Q: The target is a putative snRNP Sm-like protein from Archaea: MNAGRPMELLQNSIGAQVLVELKGRKKIKGRLRGYDQHLNLVLEDAEEISFDAETGEQTVTQVANVIVRGDNVVIVSPPPKQGKKE

The starting binder is a nanobody: QLQLVETGGGLVKPGGSLRLSCVVSGFTSGSYAMAWVRQAPGKELEWVSSIIEDTGFAYYEDSVKGRFTISTDNAKNTLYLQMSSLKPEDTAVYYCARSEDSGGIYRLAHWGQGTQVTVSS

Where do they meet?

A: Mostly along the target's strands. The binder's CDR3 pairs its backbone with target Ile67 and Arg69, while CDR2 covers target Asn40 and Val42. Numbering is sequential along each chain, not by an antibody scheme. All structures and outcomes here are predictions, with no measurements behind them.

Q: What does changing the binder's arginine 107 to leucine do?

A: Predicted binding is weaker. In the parent sequence, this CDR3 arginine lies against target Val63 and Val66. Leucine may lack the reach, but the mutant cannot be placed reliably.

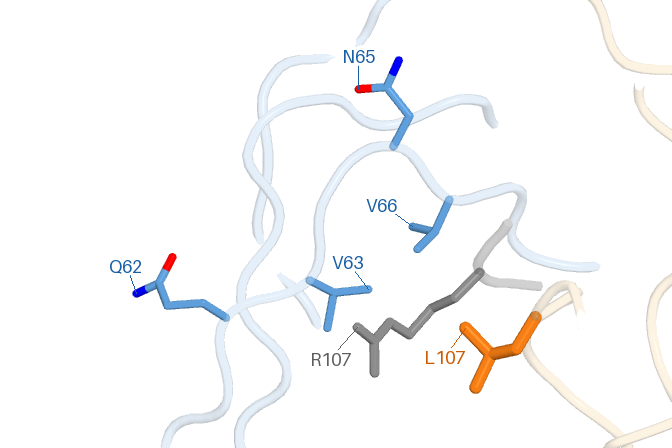
Arginine 107 to leucine, with the old side chain gray, the new one orange, and target Gln62, Val63, Asn65 and Val66 blue. These views use one predicted model apiece and draw its polar contacts as dashes; some don't hold up in repeat predictions, and the text doesn't count them.

Q: And phenylalanine 57 to asparagine with tyrosine 59 to histidine, in CDR2?

A: Predicted binding is about the same. Asn57 gives up the ring's broad packing, but His59 hydrogen-bonds to target Asp36, and binder Leu108 gains a backbone bond to target Asn65. These changes may cancel out, and neither swap is kept.

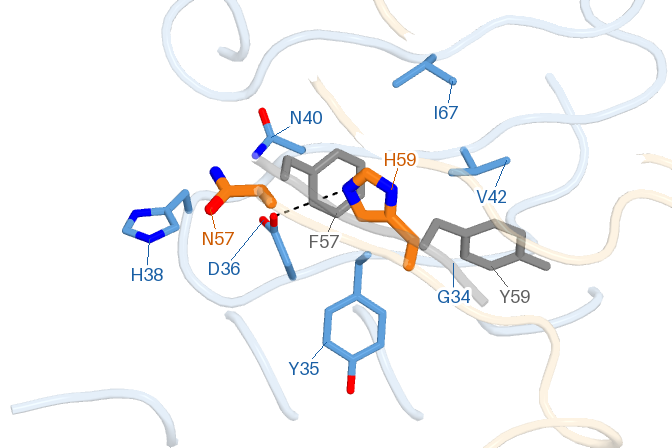
Phenylalanine 57 to asparagine and tyrosine 59 to histidine, near target Asp36, Asn40 and Val42.

Q: Glycine 104 to asparagine, in CDR3?

A: The modelled interface deteriorates sharply. Gly104 makes a backbone hydrogen bond with target Arg69, and the mutant has no dependable pose. A side chain may crowd or distort this pairing.

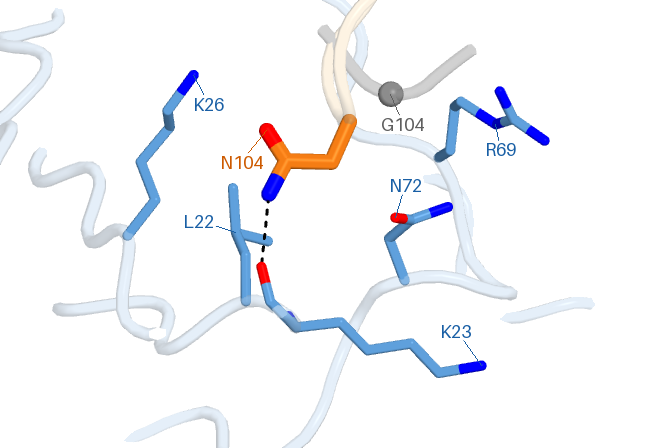
Glycine 104 to asparagine, beside target Lys26, Arg69 and Asn72.

Q: Glycine 104 to glutamate, with arginine 107 to valine?

A: This is expected to be a weaker binder. Its placement is uncertain, and the cause could lie in the backbone link to target Arg69, the packing on target Val63 and Val66, or both.

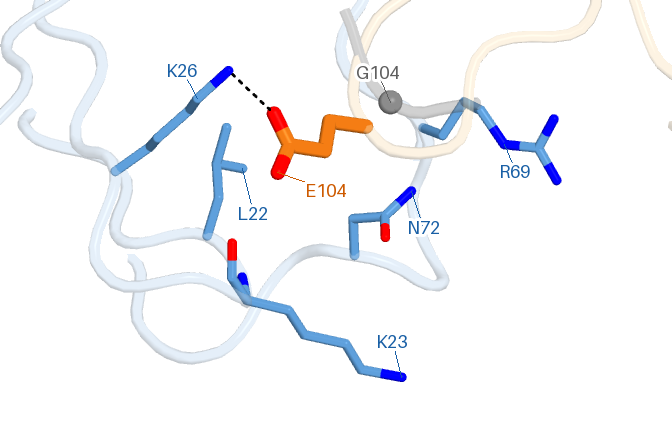
Glycine 104 to glutamate, beside target Lys23, Lys26 and Arg69.

Q: What about threonine 55 to tyrosine and phenylalanine 57 to tyrosine?

A: The pair is predicted to impair binding. Thr55 only grazes target Arg69, while Phe57 nestles against target Tyr35, Asn40 and Ile67. Extra bulk may fit poorly, though no reliable structure shows it.

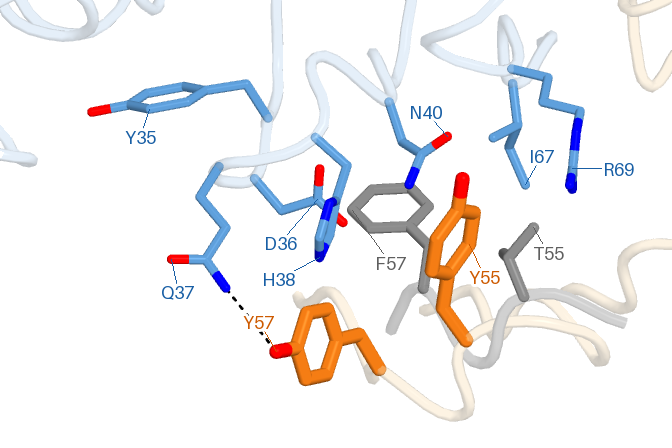
Threonine 55 to tyrosine and phenylalanine 57 to tyrosine, near target Tyr35, Asn40 and Arg69.

Q: Tyrosine 106 to asparagine, plus arginine 107 to serine?

A: Predicted binding is much weaker, with no settled pose. The original pair covers target Val63, Val66, Ile67 and Arg69, a largely hydrophobic stretch that short polar side chains probably cannot bury.

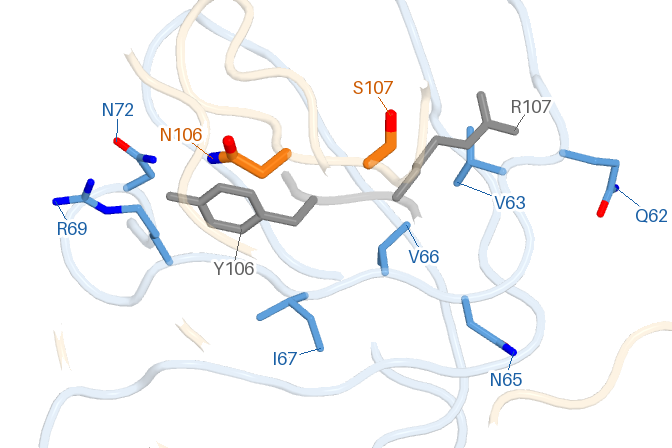
Tyrosine 106 to asparagine and arginine 107 to serine, along target Val63, Val66, Ile67 and Arg69.

Q: Phenylalanine 57 to arginine, with tyrosine 106 to glutamine?

A: The modelled interface deteriorates badly, leaving the new contacts unclear. Both rings rest on target Ile67 in the parent sequence, so losing nonpolar cover there is a plausible cause.

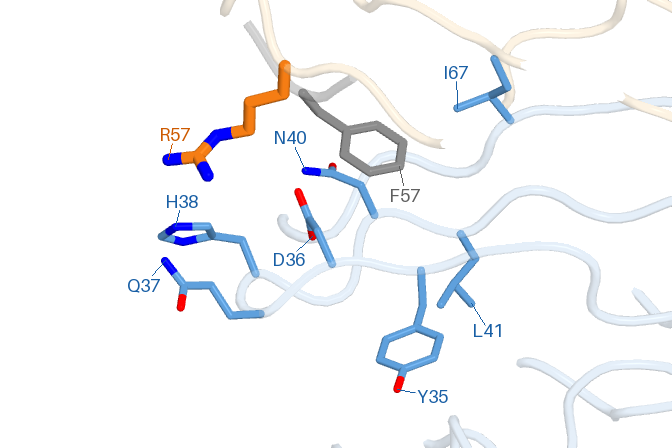
Phenylalanine 57 to arginine, near target Asp36, Asn40 and Ile67.

Q: Threonine 55 to serine and glutamate 100 to valine?

A: Predicted binding is weaker. Thr55 hardly reaches the target, Glu100 in CDR3 has no stable contact, and the mutant's pose is uncertain, so contacts do not explain this.

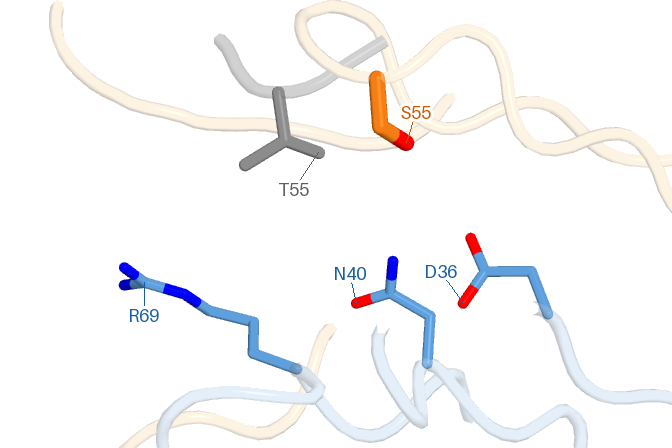
Threonine 55 to serine, near target Asp36, Asn40 and Arg69.

Q: How does tyrosine 106 to leucine fare?

A: Predicted binding is much stronger, and this mutant becomes the parent sequence. Leucine loses tyrosine's hydrogen bond to target Arg69, but keeps the backbone bond to target Ile67 and the packing against both. Binder Ser102 also gains a backbone hydrogen bond to target Lys26. A compact hydrophobic side chain may let the loop settle better.

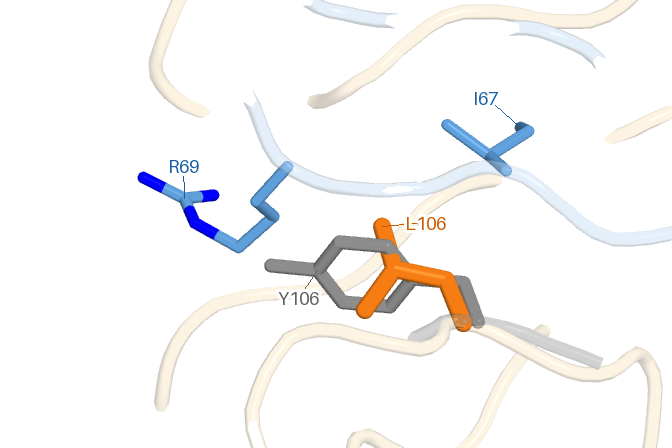
Tyrosine 106 to leucine, with target Ile67 and Arg69.

Q: From there, threonine 55 to aspartate with arginine 107 to tyrosine?

A: This is expected to be a far weaker binder. A rigid ring may not follow arginine's path over target Val63 and Val66, but with two swaps and no trustworthy pose, the cause stays open.

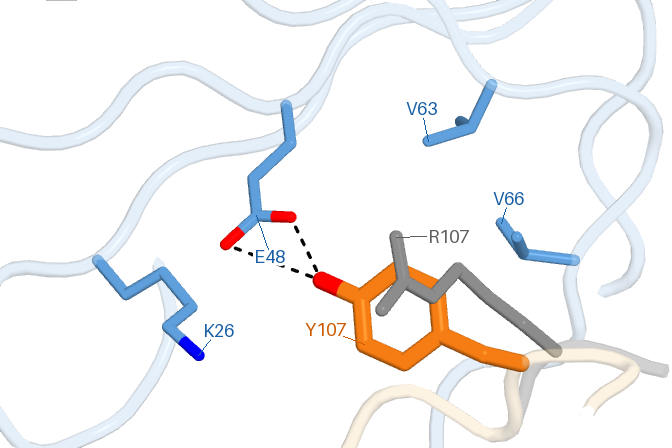
Arginine 107 to tyrosine, near target Glu48, Val63 and Val66.

Q: Aspartate 54 to glutamate, in CDR2?

A: The swap is predicted to impair binding. The salt bridge to target Arg69 survives, and binder Ser31 even adds a hydrogen bond to that arginine. Contacts do not account for the loss, though the longer side chain might be strained.

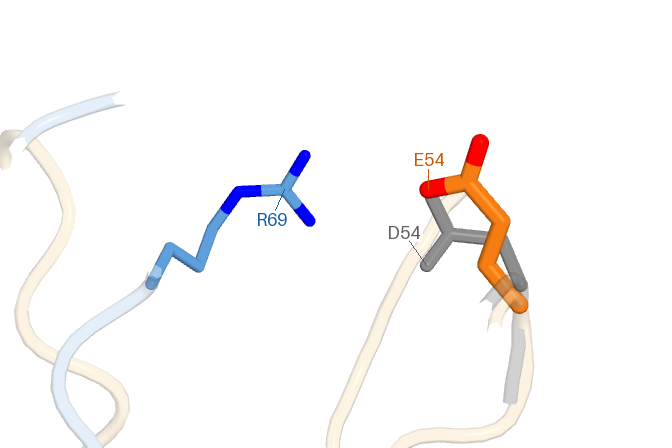
Aspartate 54 to glutamate, with target Arg69.

Q: Threonine 55 to serine, with leucine 108 to phenylalanine?

A: Predicted binding is far weaker. Phe108 in CDR3 reaches target Val66, whereas leucine had no lasting contact, and Ser55 merely brushes target Asp36. Meanwhile, the binder's framework Trp47 leaves target Val66 and Ile67, and its Phe57 leaves target Asn40, losses that may outweigh the gain.

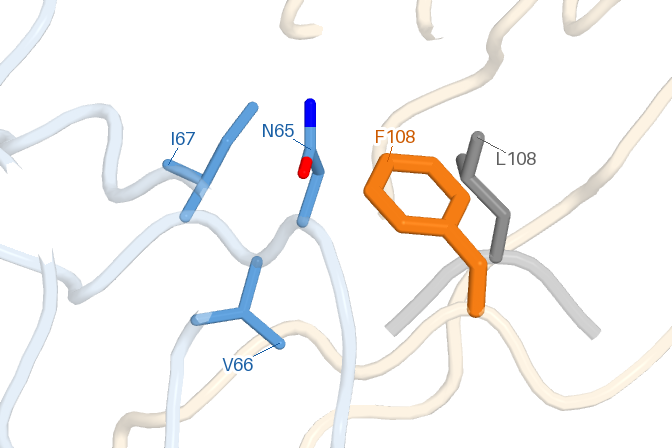
Leucine 108 to phenylalanine, beside target Asn65, Val66 and Ile67.

Q: And alanine 58 to isoleucine, with leucine 108 to phenylalanine?

A: The modelled interface improves, and both swaps join Leu106 in the parent sequence. Phe108 now sits on target Ile67, while binder Trp47 releases that residue and Val66. Binder Ser31 gains a hydrogen bond to target Arg69, and binder Arg107 a salt bridge to target Glu48. Position 58 has no steady target contact before or after, so any effect is presumably indirect. Neither swap can take sole credit.

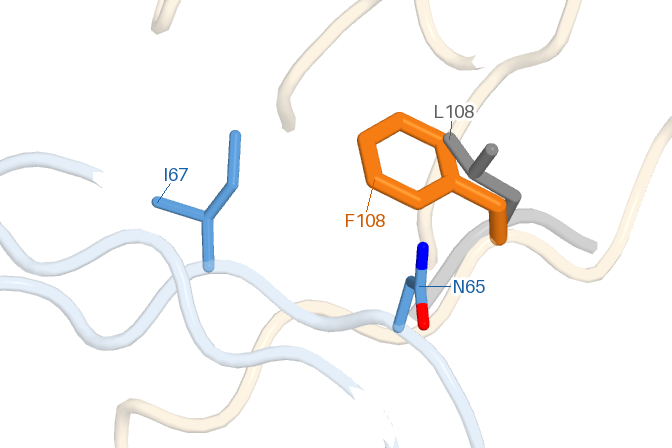
Leucine 108 to phenylalanine, beside target Asn65 and Ile67.

Q: Tyrosine 59 to phenylalanine, with glycine 103 to tyrosine?

A: Together they are predicted to impair binding severely. The ring at 59 shifts from target Arg33 and Gly34 toward Tyr35, Asp36 and Asn40. Tyr103 only skims the target, as glycine did, and binder Ser102 loses its backbone bond to target Lys26, suggesting a disturbed CDR3.

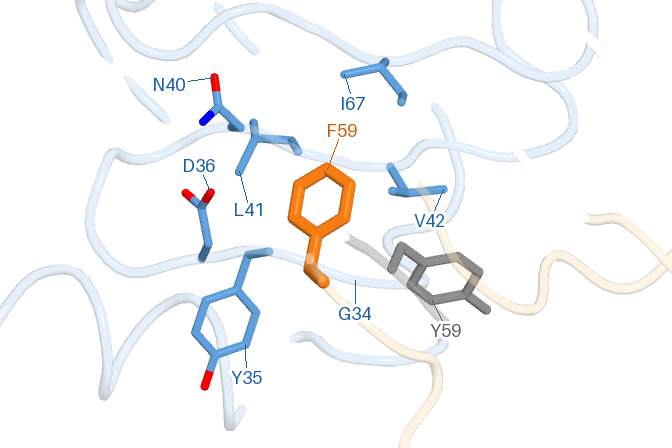
Tyrosine 59 to phenylalanine, near target Tyr35, Asp36, Asn40 and Val42.

Q: Aspartate 54 to asparagine, plus arginine 107 to histidine?

A: Predicted binding is weaker. The salt bridges to target Arg69 and Glu48 both vanish, and histidine scarcely reaches target Val66. Lost charge pairing and lost packing could each contribute.

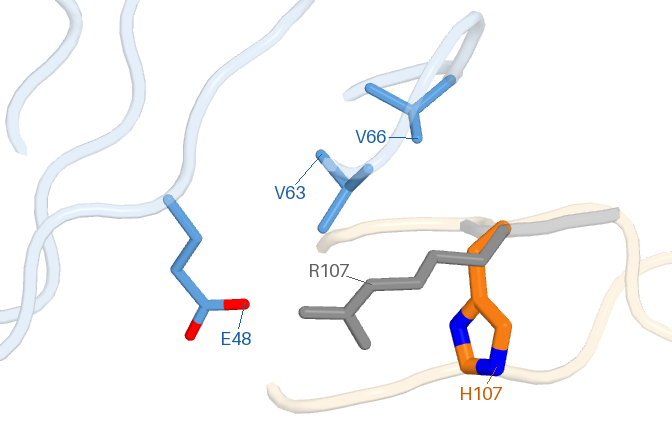
Arginine 107 to histidine, near target Glu48, Val63 and Val66.

Q: What about tyrosine 59 to phenylalanine alone?

A: The modelled interface is about as good, and the parent sequence stays. The ring still lies on target Arg33, Gly34 and Val42, so the hydroxyl seems dispensable. That points to Tyr103, alone or in combination, for the earlier pair's decline.

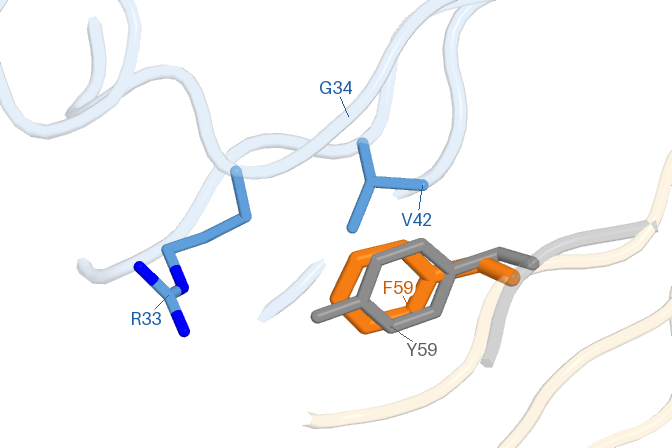
Tyrosine 59 to phenylalanine, with target Arg33, Gly34 and Val42.

Q: Tyrosine 59 to histidine and aspartate 101 to lysine?

A: This mutant is expected to be a much weaker binder. His59 hydrogen-bonds to the backbone of target Arg33 but retains packing only on Val42. Lys101 loses aspartate's faint contact with target Arg69, perhaps through charge repulsion. Binder Ser31 also stops packing there, and binder Ser102 loses its backbone bond to target Lys26.

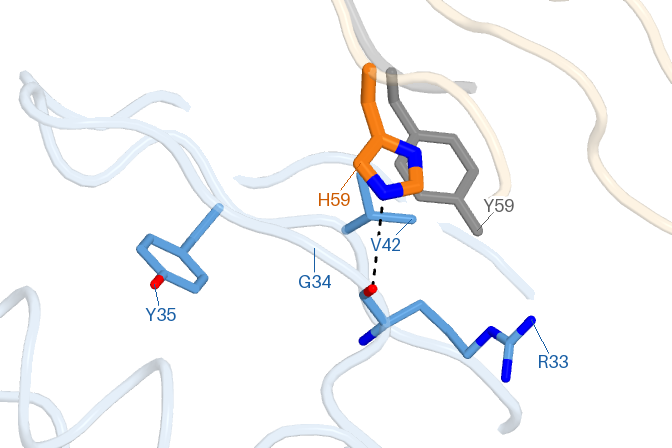
Tyrosine 59 to histidine, with target Arg33, Gly34 and Val42.

Q: Glutamate 100 to threonine?

A: Predicted binding is essentially unchanged, and the swap is not kept. Neither side chain holds a contact with the target, which may explain the tolerance, although valine here was part of a pair that fared worse.

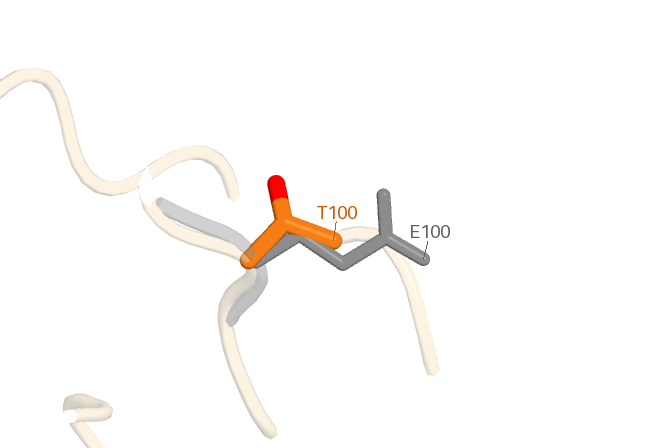
Glutamate 100 to threonine, with no target residue close enough to draw.

Q: Glycine 103 to glutamate, with arginine 107 to asparagine?

A: The modelled interface deteriorates. Glu103 gains packing and a salt bridge with target Lys26, but Asn107 loses target Glu48 and Val63 and only grazes Val66. The new bridge apparently cannot replace what arginine supplies.

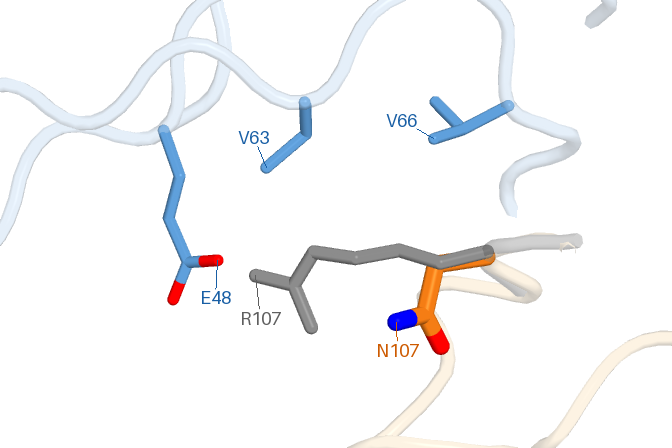
Arginine 107 to asparagine, near target Glu48, Val63 and Val66.

Q: Which design comes out best overall?

A: The one carrying alanine 58 to isoleucine, tyrosine 106 to leucine and leucine 108 to phenylalanine: QLQLVETGGGLVKPGGSLRLSCVVSGFTSGSYAMAWVRQAPGKELEWVSSIIEDTGFIYYEDSVKGRFTISTDNAKNTLYLQMSSLKPEDTAVYYCARSEDSGGILRFAHWGQGTQVTVSS

Its predicted binding is much stronger than the starting design's, with moderate confidence in the modelled interface.

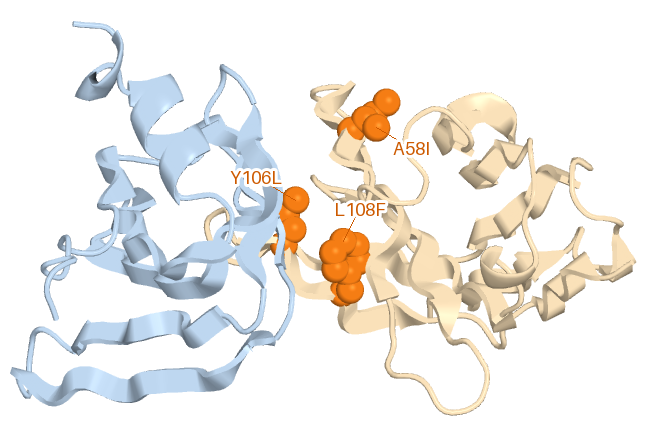
The whole final complex, with the target pale blue, the binder pale orange and the changed side chains as orange spheres.

Q: So what does this target want from a binder?

A: The predictions favor a CDR3 that pairs backbones with target Ile67 and Arg69 and covers the hydrophobic surface nearby. On the binder, that means glycine at 104, leucine at 106, and Ile105, never varied, against target Leu22, Ile28 and Val66. Arginine suits 107, offering both length for packing and charge for target Glu48. Phenylalanine at 108 is favored alongside Ile58, but not alongside Ser55.

In CDR2, they favor a short acid at 54 facing target Arg69. Rings at 57 and 59 cover the area around target Val42, although an asparagine and histidine pair does about as well. They disfavor a side chain at 104, a longer acid at 54 and replacing Arg107. On the less certain evidence of paired swaps, they also discourage polar amides at 106, a bulky ring at 103, lysine at 101 and changes to Thr55.